# Editing an antibody Fv against a DUF1653 domain-containing protein

The starting design was an antibody Fv that could not be placed reliably on its target, a DUF1653 domain-containing protein from Betaproteobacteria. All structures and binding effects here were computed, not measured.

Target sequence: MTPFPIDKPEPGQTFRHTDGGLYRFEGVARDSRDTAPLYIYKHLWPFDPLVWARPAIEWAGRFTAIPLSAVQEAMKGDRVAAQVQVIQAKEARRALPG

Starting design: VH: QVQLQESGPGLVKPSETLSLTCTVSGGSISDFDFYWGWIRQPPGKGLEWIGSINYTGRTYYNPSLKSRVTISVDTSKNQFSLKMNSMTAADTAVYYCARTDDDIHYVNGKYLGGYIRYWGQGTLVTVSS VL: QSALTQPPSVSGAPGQRVAISCTGSSANIGAGSAVHWYQQLPRTAPKLLIYGNSVRPSGVPDRFSGSQSGTSASLVITGLQPEDEADYFCQSSYGYSRVAVFGTGTKVTVL

Co-folded model of the target and the binder:
């Protein structure tokens, strides 16, 4: 299946994950096993700046576009406090029924 | 709330294939944040991870069991399954199905995910002639 | 490839502190994989107690805490209660894979 994202991100565009982490979209790759589109993205804040991939169909369910200026402002904050907040948000979401 | 229930035979003959199914209720197996897995525990002994699968069918297996284990998913029935070939008396155990949460990224070079949030009740499988 | 090592048993009186070690290797805990802990009451399924080295899920009392250093981790129970008598298992991942590995298990006895 090759679902169409509602809006395809552009390279360099910044996003907030539902749990509060901040990311930059890097581009599209194809899974060599089944050619499904993979979105390539980089974690910016508040955890380690690793590059990740996920199936494109998962993007809209987890990521919302935010301005780069919001990312830059957030990165001036307390990194450890931000990490705690993201972990707490993940825990709250994962503890709910369903 | 999320519940997991194992079903399948409690007795398997040596050399035969074990087939177990886990039915998920109170949640969706199609949620892409989770892996659905199997763990076993011989009576009076410790836990052994068997493997896991996500909604796309991507699997990971315990290397020591990989040659005889197949895990599959049926999203339309909200179920996932374990098949284990060539059963022996050493495979007698309580078999648990489980939901593994795996959307936490690295923190300071450490991978935080891969923990089992929900466990089924377990089903005893005895391998006996 | 081998299980994470835990002491077979620890004991304490009500109100006391017990600690359970979980020792791995450079291939699992030492490679940056976090340690998770499970409590298993007699004849029941395990229950998540601590994840990500030190995070308590909702509903787990604050007398349970976890830590990790080097190739080892520790679960500490303070203010030991009779209901804490159970088997405790640690779990991590092998290397950078999603292949899980459990500890050998520790029986906690409340005296």
């Amino acid at each position: 299946m090759t679902p169409f994202p509602i809006d395809k991100p552009e390279p360099g565009q910044t996003f907030r994950h539902t749990d509060g982490g901040l990311y930059r979209f890097e581009g599209v790759a194809r899974d060599s096993r089944d050619t499904a589109p993979l979105y390539i993205y980089k974690h910016l804040w508040p955890f380690d700046p690793l590059v990740w991939a996920r199936p494109a169909i998962e993007w809209a369910g987890r990521f919302t576009a935010i301005p780069l200026s919001a990312v830059q402002e957030a990165m001036k904050g307390d990194r450890v406090a931000a990490q705690v907040q993201v972990i707490q948000a993940k825990e709250a979401r994962r503890a709910l029924p369903g | 709330q999320v519940q997991l229930q194992e079903s399948g035979p409690g007795l398997v003959k040596p050399s035969e294939t074990l087939s177990l199914t886990c039915t998920v209720s109170g949640g969706s197996i199609s949620d892409f944040d989770f892996y659905w897995g199997w763990i076993r525990q011989p009576p009076g002994k410790g836990l052994e991870w068997i493997g896991s699968i996500n909604y796309t069918g991507r699997t990971y297996y315990n290397p020591s069991l990989k040659s005889r284990v197949t895990i599959s998913v049926d999203t339309s029935k909200n179920q996932f399954s374990l098949k284990m070939n060539s059963m022996t008396a050493a495979d007698t155990a309580v078999y648990y199905c489980a939901r593994t949460d795996d959307d936490i990224h690295y923190v300071n070079g450490k991978y935080l995910g891969g923990y089992i949030r929900y466990w089924g009740q377990g089903t005893l499988v005895t391998v006996s002639s | 490839q081998s299980a994470l090592t835990q002491p077979p048993s620890v004991s304490g009186a009500p109100g006391q502190r017990v600690a359970i070690s979980c020792t791995g290797s450079s291939a699992n805990i030492g490679a940056g994989s976090a340690v998770h802990w499970y409590q298993q009451l007699p004849r029941t399924a395990p229950k998540l107690l601590i994840y990500g080295n030190s995070v308590r899920p909702s509903g787990v009392p604050d007398r349970f805490s976890g830590s990790q250093s080097g190739t080892s981790a520790s679960l500490v129970i303070t203010g030991l209660q009779p209901e804490d008598e159970a088997d405790y298992f640690c779990q991590s991942s092998y290397g950078y894979s999603r292949v899980a590995v459990f500890g050998t298990g520790t029986k906690v006895t409340v005296l």

H: and L: mark the antibody's heavy and light chains, each numbered sequentially, and unprefixed residues belong to the target. Each candidate was made from, and compared with, the parent sequence: the best design up to that point.

## 1. L:Y51→Q

The framework edit L:Y51→Q reduced predicted binding and was dropped. An aromatic ring gave way to a flexible amide, but neither version had a dependable pose from which to explain the loss.

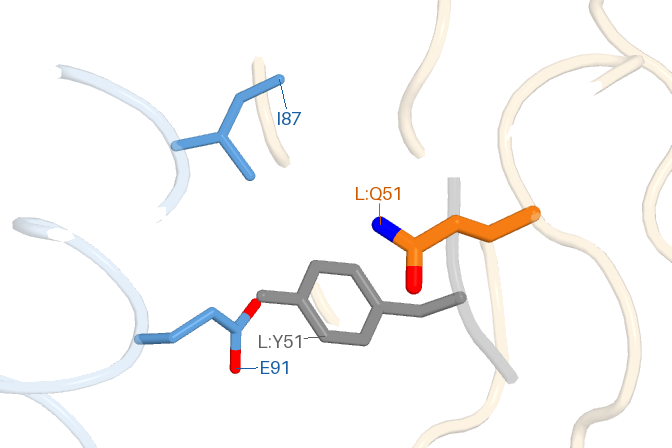
L:Y51→Q near I87 and E91, with the old side chain gray, the new one orange and target residues blue. In every panel, a dashed line is a polar contact in that particular model; the text goes by what most predictions agree on, which may be fewer bonds.

## 2. H:D33→L

Predicted binding was reduced by H:D33→L in CDR-H1, so aspartate stayed. Losing the negative charge may have mattered, although the antibody's placement was uncertain both before and after.

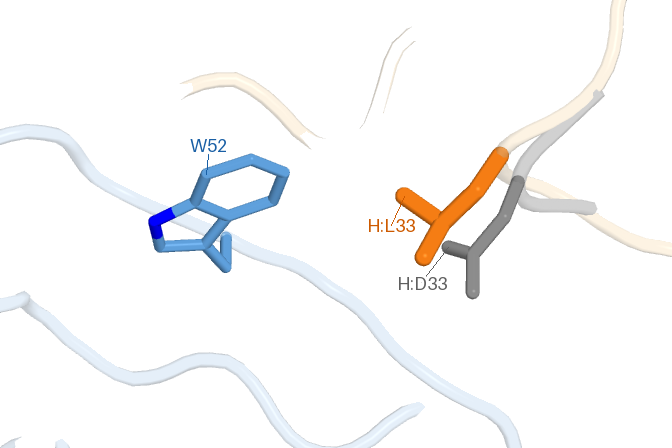
H:D33→L near W52, with the old binder overlaid on the new pose.

## 3. H:H105→K

In CDR-H3, H:H105→K reduced predicted binding and was discarded. It exchanged a compact ring for a long, positively charged side chain, with no trustworthy contacts to account for the result.

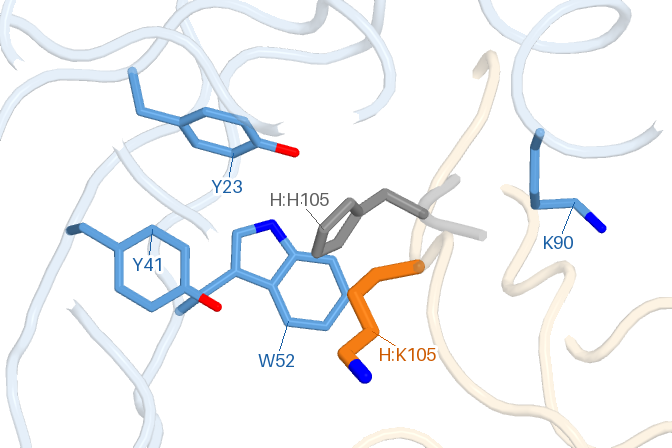
H:H105→K among Y23, Y41, W52 and K90.

## 4. H:N108→K

H:N108→K left predicted binding essentially unchanged and was not adopted. The new CDR-H3 lysine only grazed D48, forming no salt bridge despite their opposite charges.

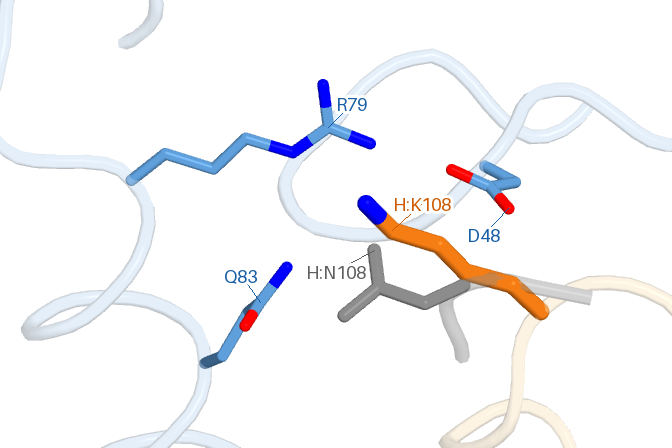
H:N108→K with D48, R79 and Q83.

## 5. L:V99→T

With L:V99→T in CDR-L3, predicted binding was about the same, and valine was retained. Threonine offered a hydroxyl on a similarly shaped side chain, but the pose remained unresolved.

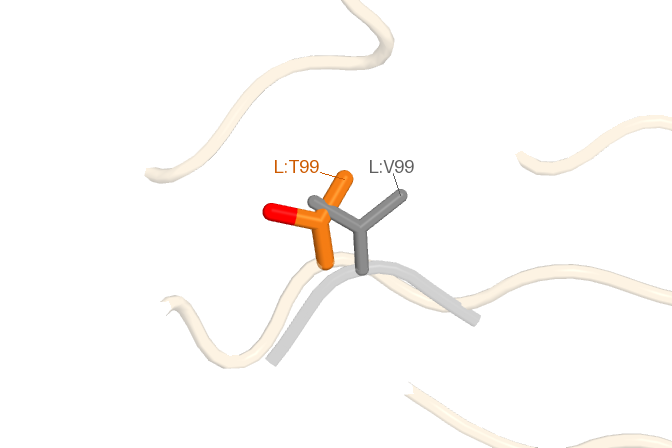
L:V99→T, with no target residue close enough to draw.

## 6. H:I104→H

H:I104→H improved predicted binding, and this candidate became the parent sequence. Where the isoleucine version had no settled placement, the CDR-H3 histidine hydrogen-bonded to R54. A neutral histidine can accept a hydrogen bond from arginine, as a hydrocarbon side chain cannot, which may have helped locate the loop.

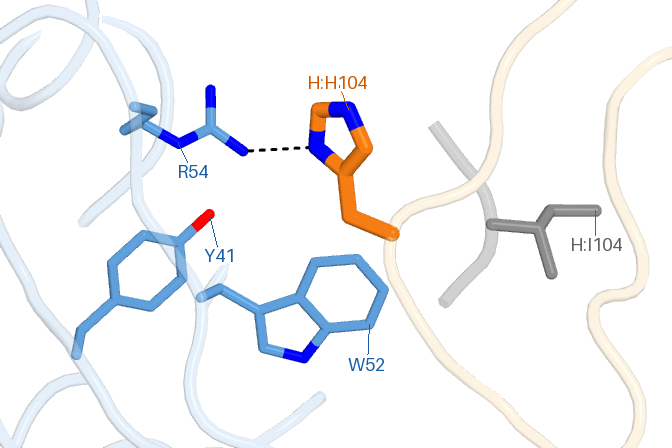
H:I104→H near Y41, W52 and R54, with the old binder overlaid on the new pose.

## 7. H:H105→F

Predicted binding improved with H:H105→F, which was carried forward. Histidine had rested against F47 and hydrogen-bonded to K90. Phenylalanine gave up that bond but lay against F47, V86 and K90, while elsewhere H:R117 stopped packing against R94. The nonpolar ring probably suited a patch formed by an aromatic ring, a valine and the hydrocarbon stem of a lysine.

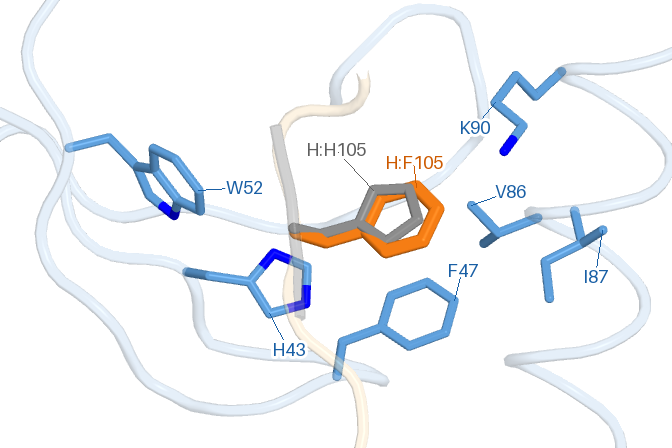
H:H105→F among H43, F47, W52, V86, I87 and K90.

## 8. H:N108→P

The H:N108→P candidate had reduced predicted binding and was set aside. The backbone of asparagine had hydrogen-bonded to D48, which proline scarcely reached. H:Y106 also lost its backbone bond and packing with D48, and H:V107 left F47. New contacts from H:R117 to R94 and L:S58 to E91 apparently did not compensate. Proline lacks a backbone NH and restricts the chain's shape, so it plausibly disturbed this whole stretch.

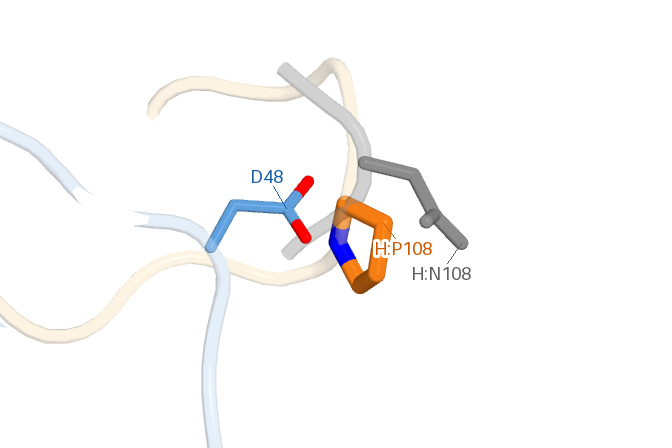
H:N108→P beside D48.

## 9. H:D101→Q

H:D101→Q greatly reduced predicted binding and was rejected. The CDR-H3 aspartate had packed against R94 and formed a salt bridge with it; with the longer, neutral glutamine, the antibody could no longer be placed reliably. This suggested that the charge pair anchored the interface.

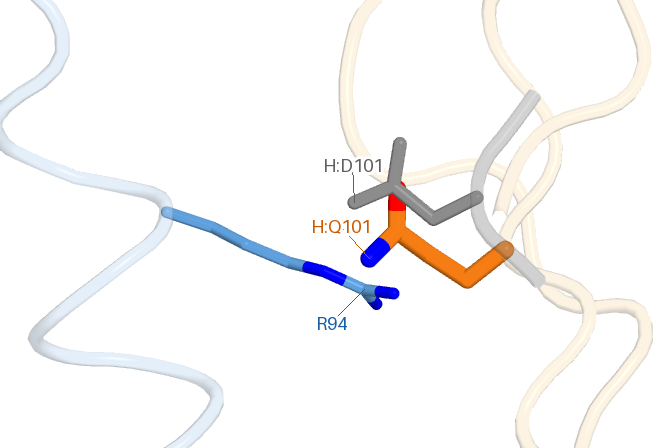
H:D101→Q beside R94.

## 10. H:Y55→K

In CDR-H2, H:Y55→K reduced predicted binding, so tyrosine remained. Its hydrogen bond to E58 disappeared, and lysine found no lasting partner despite that residue's negative charge. H:D31 lost its salt bridge to R62, H:F32 came away from E58 and R62, and H:D33 approached the like-charged E58, although H:D103 gained a backbone bond to K90. Tyrosine may therefore have helped seat CDR-H1 as well.

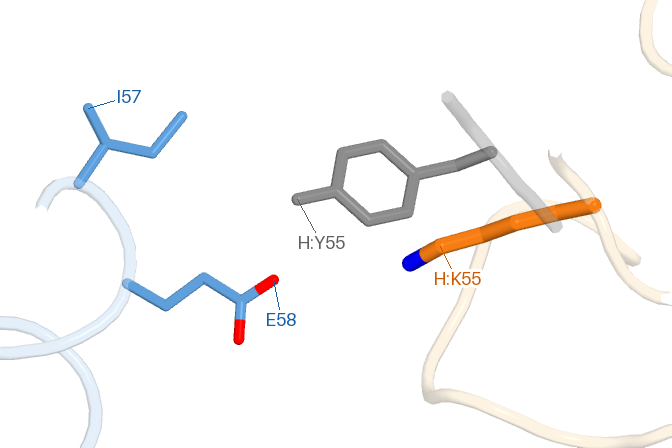
H:Y55→K near I57 and E58.

## 11. H:D33→E

Predicted binding was reduced by the conservative edit H:D33→E, which was not kept. Both acids formed salt bridges with R62, R93 and R94, so the contacts did not explain the difference. Glutamate's extra length and flexibility may have fitted this arginine cluster less well.

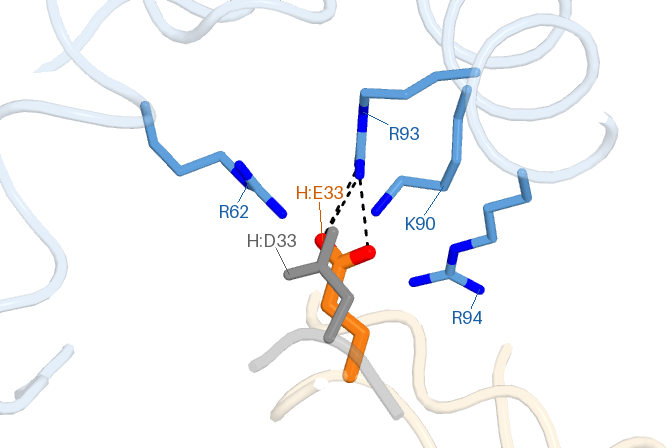
H:D33→E among R62, K90, R93 and R94.

## 12. H:G27→S

H:G27→S made no appreciable difference to predicted binding, and the parent sequence stood. The CDR-H1 glycine had only brushed G98, and serine made no persistent contact, while H:R117 regained packing against R94. The position appeared peripheral.

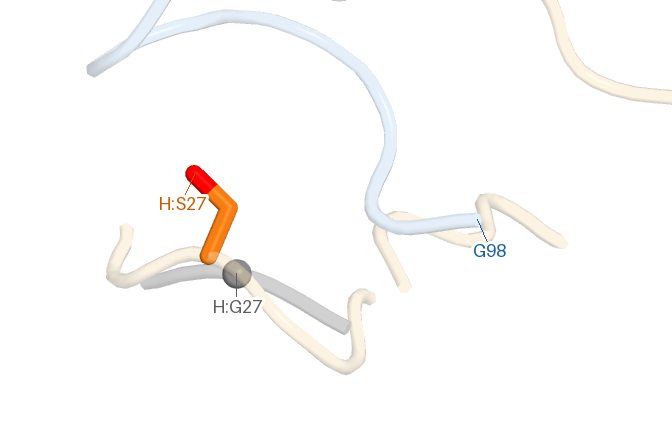
H:G27→S near G98.

## 13. H:Y106→L

H:Y106→L improved predicted binding and entered the parent sequence. Leucine preserved the backbone-to-backbone hydrogen bond with D48 and the packing against D48 and L50, but in this model lacked tyrosine's contact with W52. No added contact explained the gain; a smaller aliphatic side chain perhaps fitted more easily.

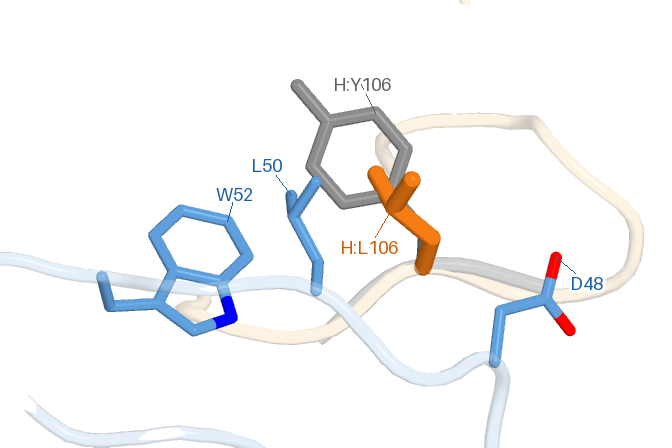
H:Y106→L with D48, L50 and W52.

## 14. H:V107→L, H:R117→P and L:V55→I

Together, H:V107→L, H:R117→P and L:V55→I improved predicted binding, and all three were kept. H:L107 lay against F47 as valine had. H:R117 had formed a salt bridge with E91 and leaned on R94, whereas proline settled against L96 and P97. In CDR-L2, the larger L:I55 turned a marginal touch on I87 into packing. H:Y115 also gained a hydrogen bond to R94. Better nonpolar fit was a plausible cause, but no single edit could be credited.

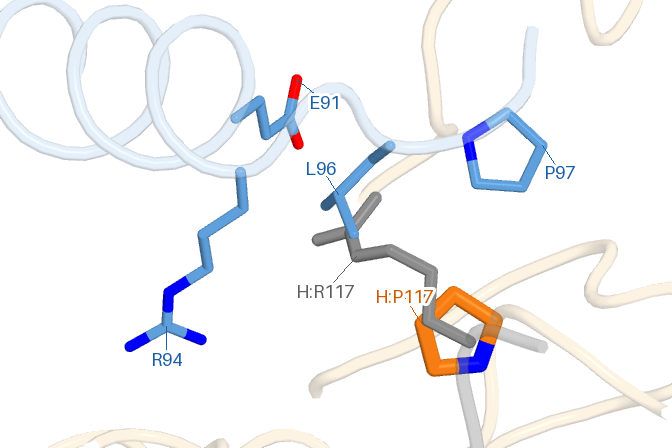
H:R117→P with E91, R94, L96 and P97.

## 15. H:H104→T, H:F105→H and H:L106→Y

Combining H:H104→T, H:F105→H and H:L106→Y reduced predicted binding, and none was retained. Threonine hydrogen-bonded to Y23 and, through its backbone, to W52, but lost histidine's bond to R54. H:H105 stayed against F47 and added bonds to Y23 and K90, while H:Y106 had the same partners as leucine, which by then included W52.

Elsewhere, H:R99, H:Y111 and H:L112 gained contacts, but H:D103 lost its salt bridge to R94 and packing against K90, and H:Y115 lost its bond to K90. The new hydrogen bonds apparently did not offset the losses. Two edits reversed earlier improvements, though their shares here could not be separated.

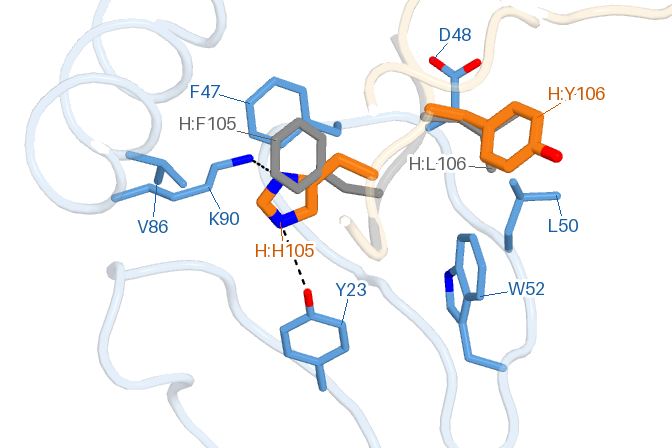
H:L106→Y and H:F105→H among Y23, F47, D48, L50, W52, V86 and K90.

## 16. H:D101→S, H:L106→Y and H:L107→A

Predicted binding was sharply reduced by H:D101→S, H:L106→Y and H:L107→A, so the set was discarded. Serine lost the salt bridge to R94, tyrosine kept leucine's partners, and alanine merely skimmed F47, D48 and Q83 where leucine had packed against F47. The pose shifted: H:D31 and H:F32 lost their hold on R62, while new contacts included a salt bridge from H:D33 to R54. Removing the H:D101 charge probably contributed, as in candidate 9, but was not tested alone here.

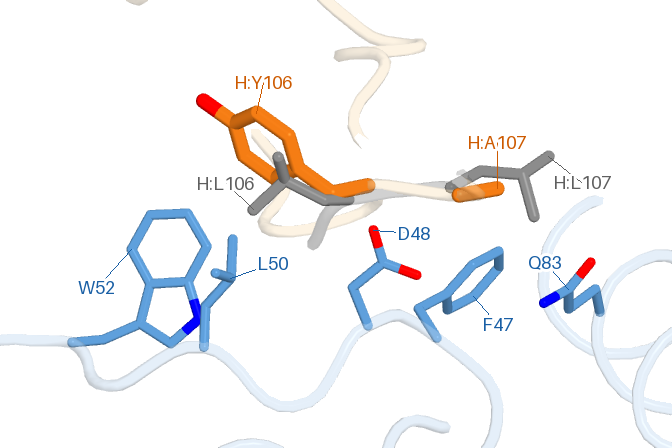
H:L106→Y and H:L107→A among F47, D48, L50, W52 and Q83.

## 17. H:T100→D

H:T100→D strongly reduced predicted binding, and threonine stayed. Neither residue touched the target consistently, yet contacts elsewhere rearranged. H:D31 and H:D33 lost their salt bridges to R62, H:F32 traded packing against E58 for G61 and a backbone bond to R62, and H:N54 bonded to E58. A charge at the base of CDR-H3 may have disturbed the neighboring loops.

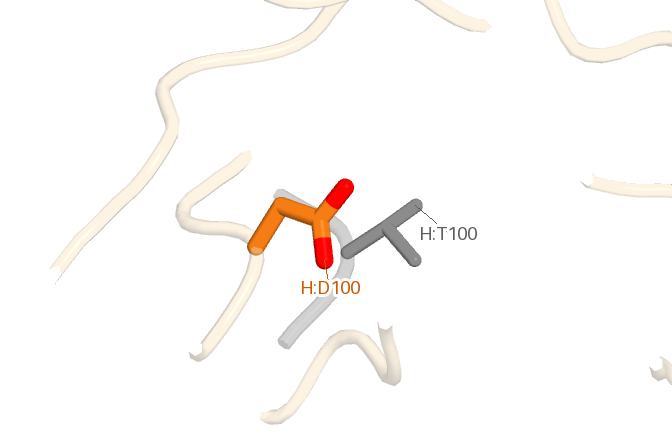
H:T100→D, with no target residue close enough to draw.

## 18. H:F32→Y

Predicted binding was effectively unchanged by H:F32→Y, which was not carried forward. Both CDR-H1 rings rested against E58 and R62, and the added hydroxyl found no hydrogen-bond partner on the target.

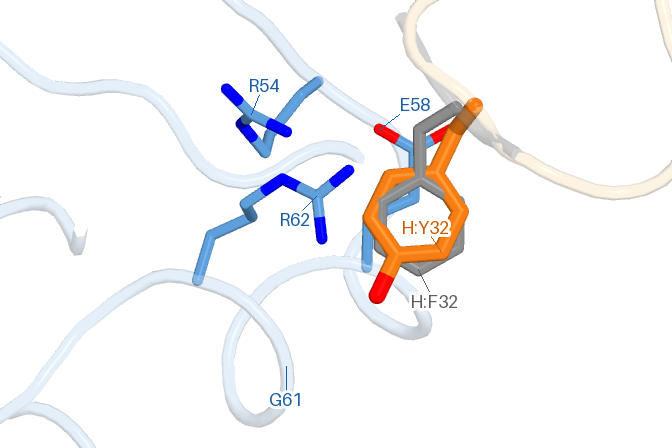
H:F32→Y near R54, E58, G61 and R62.

## The best design

Candidate 14 was the best overall, carrying H:I104→H, H:H105→F, H:Y106→L, H:V107→L, H:R117→P and L:V55→I. Its predicted binding was greatly improved over the start, and its interface was modelled with confidence.

Final design: VH: QVQLQESGPGLVKPSETLSLTCTVSGGSISDFDFYWGWIRQPPGKGLEWIGSINYTGRTYYNPSLKSRVTISVDTSKNQFSLKMNSMTAADTAVYYCARTDDDHFLLNGKYLGGYIPYWGQGTLVTVSS VL: QSALTQPPSVSGAPGQRVAISCTGSSANIGAGSAVHWYQQLPRTAPKLLIYGNSIRPSGVPDRFSGSQSGTSASLVITGLQPEDEADYFCQSSYGYSRVAVFGTGTKVTVL

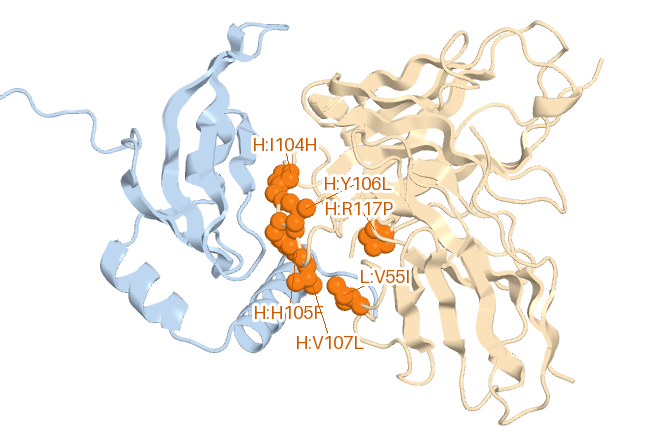
The final complex, with the target pale blue, the binder pale orange and side chains that differ from the start as orange spheres.

## What this target wanted from a binder

The predictions favored acidic side chains facing the target's basic helical residues. H:D31 paired with R62, H:D33 with R62, R93 and R94, H:D101 with R94, and H:D103 with K90 and R94. Aromatic H:F32 and H:Y55 covered E58, with tyrosine also tolerated in place of H:F32.

Along CDR-H3, they favored a hydrogen-bonding H:H104 toward R54, followed by nonpolar H:F105 and H:L106 over F47, L50 and W52. The backbones of H:L106, H:N108 and H:G109 held D48. Nonpolar H:L107, H:P117 and L:I55 were supported only as a group, while H:Y115 and L:Y51 supplied hydrogen bonds around K90.

The predictions disfavored neutralizing H:D101 or introducing an acid at H:T100 most strongly. They also argued against lengthening or neutralizing H:D33, placing proline at H:N108, and exchanging the rings at H:Y55, H:F105 or L:Y51 for flexible polar or charged side chains.